Biochemist: What surface does this nanobody cover on its target, the cyanophage baseplate Pam3 plug gp18 domain-containing protein from Fusobacterium?

The target, possibly one domain of that protein, is: MKITILKDSIPYSTDITIKDKTYQFEFIFNSYDRRVYINLYDIDGGLIYANEPIMFGIPLWFNKVVDEKANFNHNFPEVYIIPNTIDRTIKKITFDNINEVELIVED

The starting nanobody is: DVQLQESGGGSVQAGGSLTLSCTASGLIFNIGEMGWYRQAPGKERELIATIIFGGIPDYKDSVQGRFIITRDNTGDNTKSTVTLQMNRLKPEDTAVYYCNTFDGRTGKETWGQGTRVTVSS

Structural biologist: It covers a hydrophobic patch formed by target F56, I58, P59, F62, Y80 and I82, beside polar N84 and a loop carrying the positively charged R88 and K91. The structures and binding changes all come from a computational model, with nothing measured. Numbering runs sequentially along each chain, without an antibody scheme.

Biochemist: Each step alters the working design, the best so far. Take G55→D and D58→S in CDR2. Binder G55 has no stable contact, and D58 lies against target R88. How does the variant compare?

Structural biologist: It is predicted to bind more tightly and becomes the working design. D55 makes no lasting contact, and S58 still meets R88. Binder I31 gains target I58 and F62, and binder L47 reaches R88, though binder E33 loses its salt bridge to that arginine. The added packing may explain the gain, but neither replacement can be credited alone.

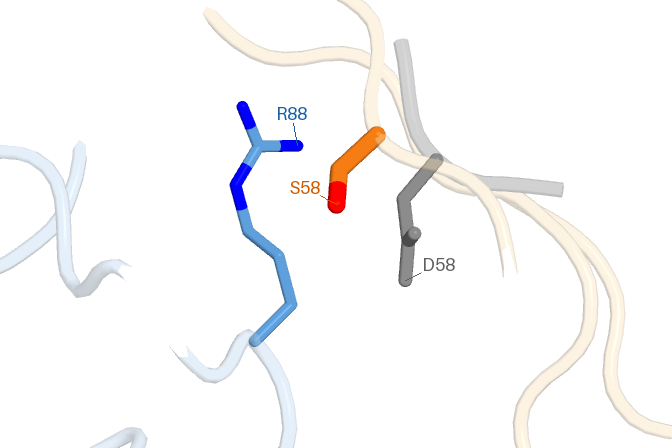
D58→S beside target R88, with the old side chain gray, the new one orange and target residues blue. Dashes in these pictures mark polar contacts in a single prediction; a bond that most other predictions lack is treated as absent in the text.

Biochemist: Binder E33, in CDR1, touches target F56 and forms a salt bridge with K91, while R105, in CDR3, rests on target I58. Does binding survive E33→Q and R105→S intact?

Structural biologist: No, it weakens greatly in the model. Q33 keeps F56 but loses the salt bridge, and S105 only grazes target M55 and I58. Binder I31 loses its packing too. Binder Y37 and E109 pick up K91, apparently without making up for these losses.

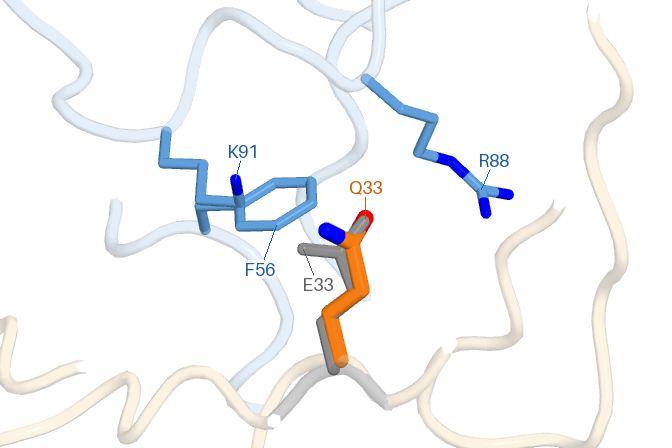
E33→Q with target F56, R88 and K91.

Biochemist: Binder T50, in CDR2, hydrogen-bonds to target R88 through both side chain and backbone. Assume T50→Y is introduced. Is binding predicted to drop?

Structural biologist: Yes, steeply, and no reliable docking emerges. Tyrosine is much larger than threonine and may not fit among its present neighbours.

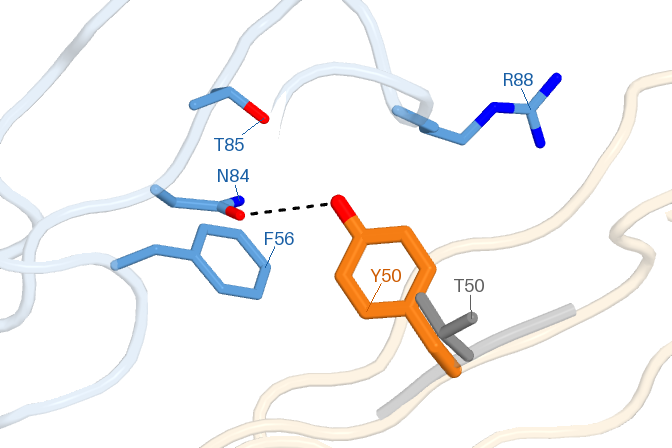
T50→Y with target F56, N84, T85 and R88.

Biochemist: What would you anticipate from T50→D, I56→D, F102→D and R105→K? Binder I56 touches target I104 and E106 and makes a backbone hydrogen bond to R88. F102, in CDR3, lies on target F56 and K91, while T50 and R105 hold R88 and I58 respectively.

Structural biologist: A large predicted decline, with no trustworthy arrangement of the complex. Putting carboxylates in place of hydrophobic side chains, one near acidic target E106, is plausibly costly, but the blame can't be assigned.

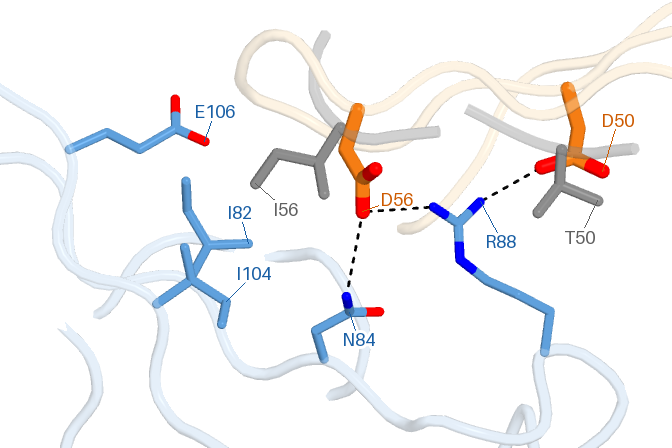
I56→D and T50→D with target I82, N84, R88, I104 and E106.

Biochemist: If we make T50→D and I56→F, at those same positions by target R88, I104 and E106, do we lose affinity?

Structural biologist: Yes, predicted affinity falls sharply. Yet D50 forms a salt bridge with R88, and binder F56 keeps the isoleucine's contacts and adds target I82. Elsewhere, binder I31 leaves target I58 and F62, and binder L47 leaves T89. Those losses, or the cost of stripping water from an aspartate, may outweigh the new contacts.

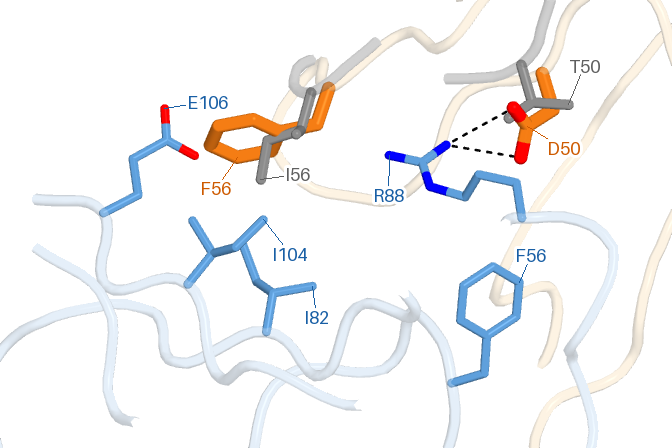
I56→F and T50→D with target F56, I82, R88, I104 and E106.

Biochemist: How does E33→A alone compare, given the glutamate's contacts with target F56 and K91?

Structural biologist: It is expected to bind more weakly. A33 still touches F56, and binder G32 gains a backbone hydrogen bond with target G57. The salt bridge to K91 is gone, which suggests that it helps in this setting.

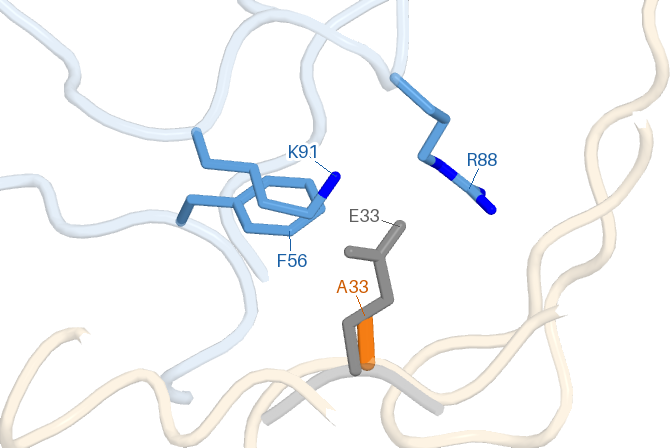
E33→A with target F56, R88 and K91.

Biochemist: Binder F29, in CDR1, leans on target F62. Does binding survive F29→V?

Structural biologist: Yes, it improves in the prediction, and V29 joins the working design. The valine has no persistent target contact, so the contacts don't explain the gain.

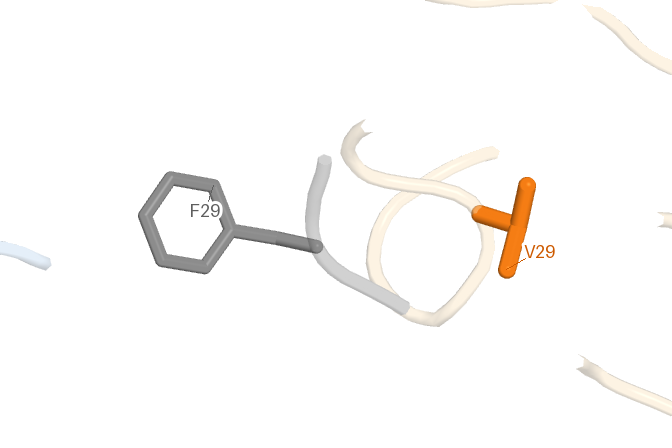
F29→V, with the old binder laid onto the new pose and no target residue near enough to draw.

Biochemist: In CDR2, I52 packs against target F56, N84 and R88, and S58 against R88. Assume I52→T and S58→G. Is binding predicted to drop?

Structural biologist: Yes, by a wide margin, and the model can't place the nanobody with confidence. Threonine offers less hydrophobic surface and glycine may loosen the backbone, so either could contribute.

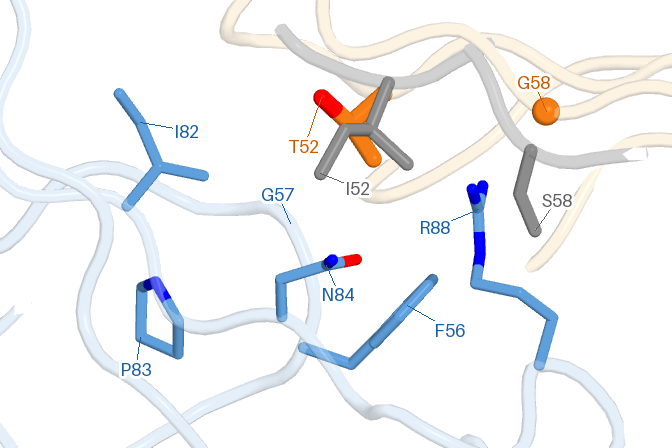
I52→T and S58→G with target F56, G57, I82, P83, N84 and R88.

Biochemist: With V29 in place, binder T50 still hydrogen-bonds to target R88. What would you anticipate from T50→Y now?

Structural biologist: A severe predicted decline, again without a dependable pose. The change at position 29 seems to do nothing to accommodate the ring.

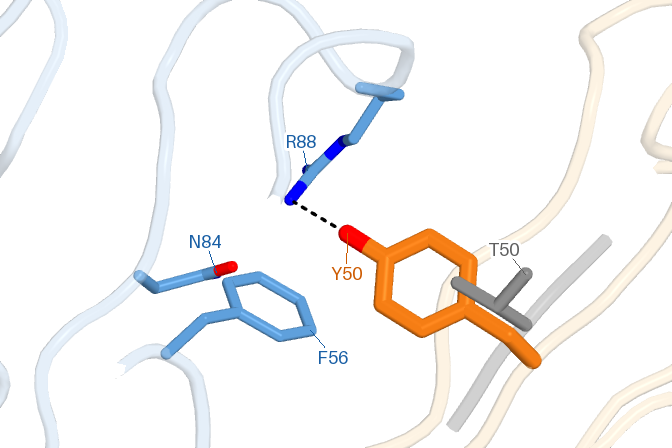
T50→Y with target F56, N84 and R88.

Biochemist: And if we make E33→A in this background, where E33 still meets target F56 and K91, do we lose affinity?

Structural biologist: Yes, computed affinity falls, this time heavily. A33 keeps F56, and binder Y37 hydrogen-bonds to K91, but the salt bridge is lost. Binder I31 also loses target F62, and binder I56 loses E106, which may account for the deeper fall.

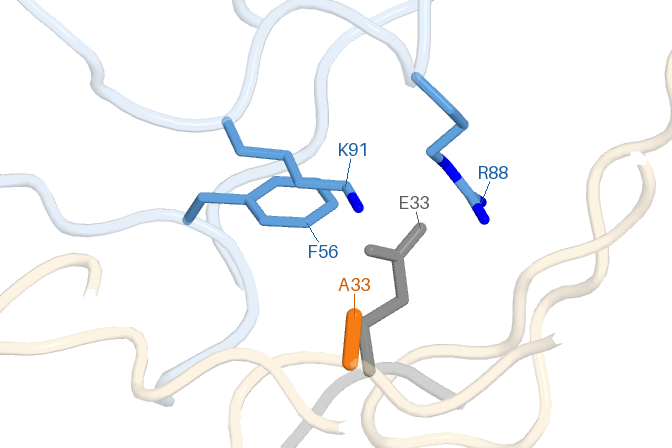
E33→A with target F56, R88 and K91.

Biochemist: Consider F53→N, F102→L, G104→L and R105→H. Binder F53, in CDR2, nestles among target P59, F62, Y80 and I82. In CDR3, F102 touches target F56 and K91, G104 brushes M55, F56 and I58, and R105 meets I58. How does this variant compare?

Structural biologist: It is predicted to bind far more weakly, with no credible docking. A small polar asparagine seems a poor match for the hydrophobic site around F53, though the CDR3 replacements could matter as much.

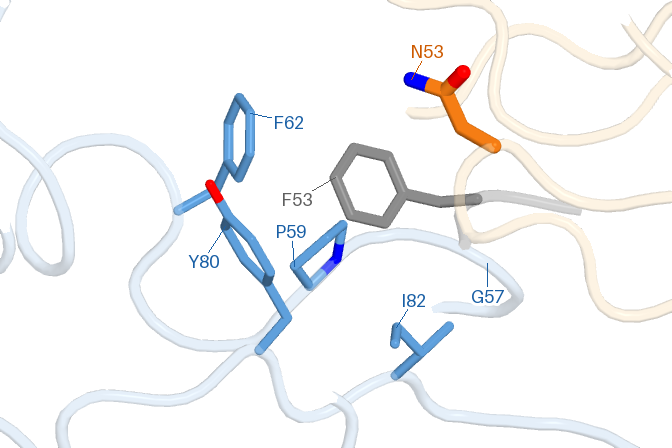
F53→N with target G57, P59, F62, Y80 and I82, the variant laid onto the earlier design's pose.

Biochemist: Does binding survive E33→Q with S58→D? Binder E33 contacts target F56 and K91, and S58 contacts R88.

Structural biologist: No, modelled binding weakens markedly. Q33 keeps only F56, binder Y37 and E109 again take up K91, and binder I31 loses F62. The restored D58 touches R88 without forming a salt bridge, so it probably offers little compensation for the one lost.

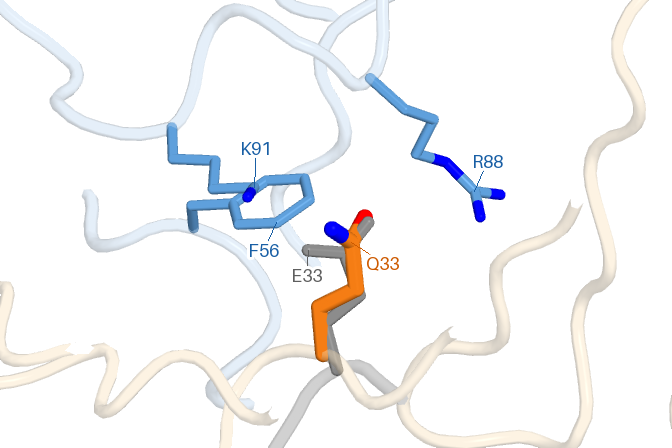
E33→Q with target F56, R88 and K91.

Biochemist: Assume I52→T, D55→N, F102→Y and R105→F. Binder I52 touches target F56, N84 and R88, D55 has no regular partner, F102 lies on F56 and K91, and R105 on I58. Is binding predicted to drop?

Structural biologist: Yes, substantially. The nanobody shifts, and T52 touches target F56 and G57 but loses N84 and R88. N55 stays free, Y102 adds a hydrogen bond to the backbone of target K92, and F105 meets target M55 and R35. Binder E33 regains its bridge to R88, but binder I31 and L47 lose packing. As before, the new polar contacts seem insufficient to replace it.

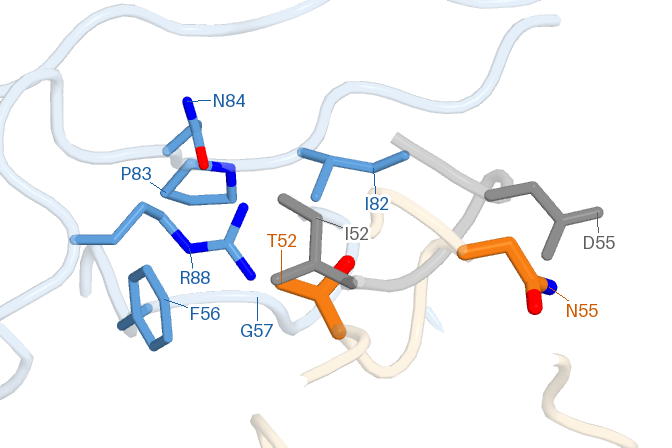
I52→T and D55→N with target F56, G57, I82, P83, N84 and R88.

Biochemist: What would you anticipate from I52→D, I56→P, F102→Y and R105→K? Binder I52, F102 and R105 start with the contacts I just described, and I56 meets target R88, I104 and E106.

Structural biologist: A major predicted decline, with the pose left uncertain. Aspartate would put a charge against target F56, and proline constrains the backbone where it bonded to R88. Both are suspects, but neither is isolated.

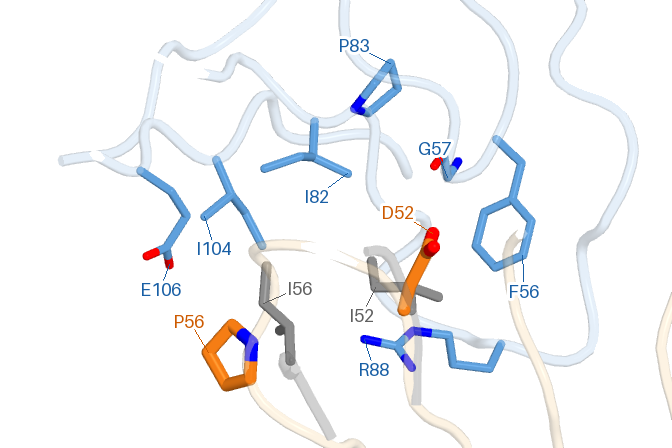
I52→D and I56→P with target F56, G57, I82, P83, R88, I104 and E106, the variant laid onto the earlier design's pose.

Biochemist: If we make I28→T, E33→A, T50→Y and G54→Y, do we lose affinity? Binder I28 and G54 have no consistent contacts, E33 meets target F56 and K91, and T50 bonds to R88.

Structural biologist: No, we gain predicted affinity, and all four enter the working design. The pose shifts, and Y50 lies against target F56, N84, R88 and I90, hydrogen-bonding to N84. A33 keeps F56, while T28 and Y54 make no lasting contact. Binder L47 and I52 give up R88, with L47 gaining I90 and I52 gaining G57 and I82, and binder I31 loses F62.

E33→A and T50→Y each lowered predicted binding alone. Perhaps alanine makes room for the ring, whose packing repays the lost salt bridge, although T28 and Y54 may also contribute.

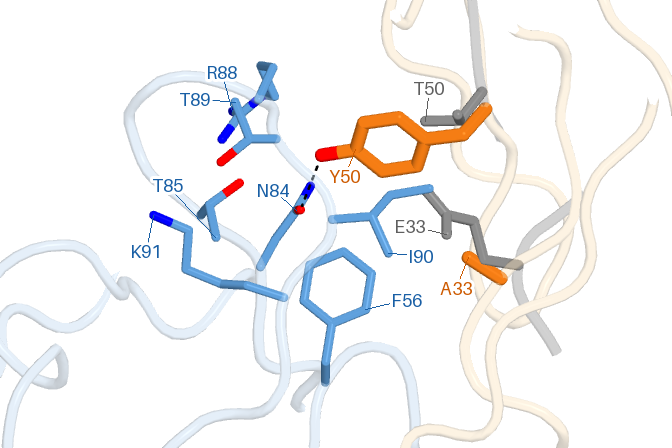
T50→Y and E33→A with target F56, N84, T85, R88, T89, I90 and K91.

Biochemist: Binder I52 now touches target F56, G57, I82 and N84, and F53 touches P59, F62, Y80 and I82. How does the variant with I52→H and F53→H compare?

Structural biologist: It is computed to bind far more weakly and finds no convincing pose. Histidine's polar ring is probably a poor substitute on this hydrophobic patch.

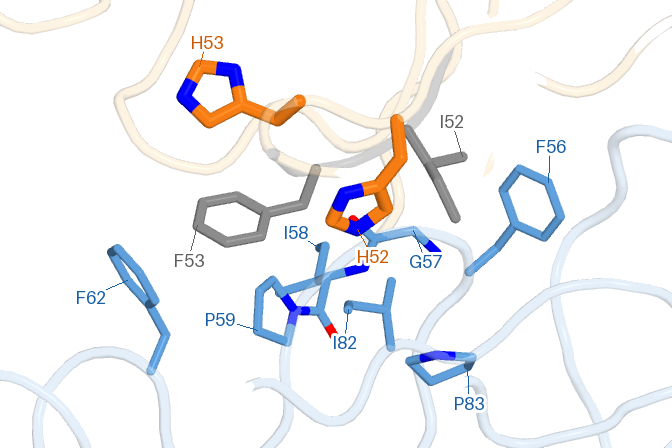
I52→H and F53→H with target F56, G57, I58, P59, F62, I82 and P83, the variant laid onto the earlier design's pose.

Biochemist: Which design is best overall?

Structural biologist: The one carrying I28→T, F29→V, E33→A, T50→Y, G54→Y, G55→D and D58→S. It is predicted to bind far better than the start, with a confidently modelled interface.

Its sequence is: DVQLQESGGGSVQAGGSLTLSCTASGLTVNIGAMGWYRQAPGKERELIAYIIFYDIPSYKDSVQGRFIITRDNTGDNTKSTVTLQMNRLKPEDTAVYYCNTFDGRTGKETWGQGTRVTVSS

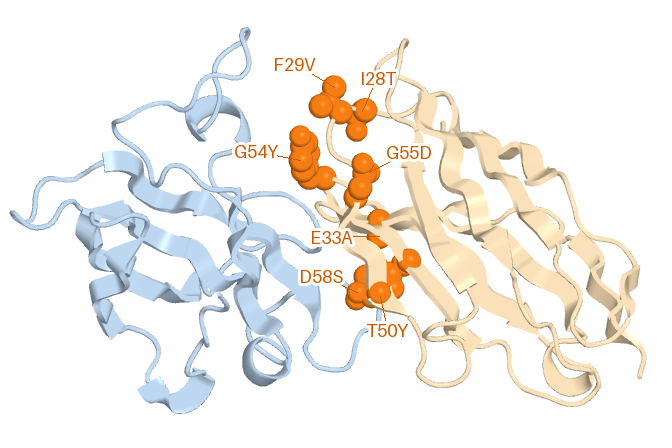
The whole final complex, with the target pale blue, the binder pale orange and side chains that differ from the start as orange spheres.

Biochemist: So what does this target want from a binder?

Structural biologist: The predictions favor hydrophobic cover around target F56, supplied by binder A33, Y50, I52 and F102, with aromatic F53 among target P59, F62, Y80 and I82. Binder Y50 adds a hydrogen bond to N84, and L47 covers target T89 and I90. At the edges they favor keeping binder S58 by R88, I56 by E106, and R105 by target M55 and R35.

Binder positions 33 and 50 are best chosen together: glutamate with threonine, or alanine with tyrosine as in the best design. The predictions argue against making only half of that exchange, and against polar side chains at binder 52 and 53, although those always came with other replacements. Nor do they favor a new salt bridge to R88 when it comes with a loss of packing.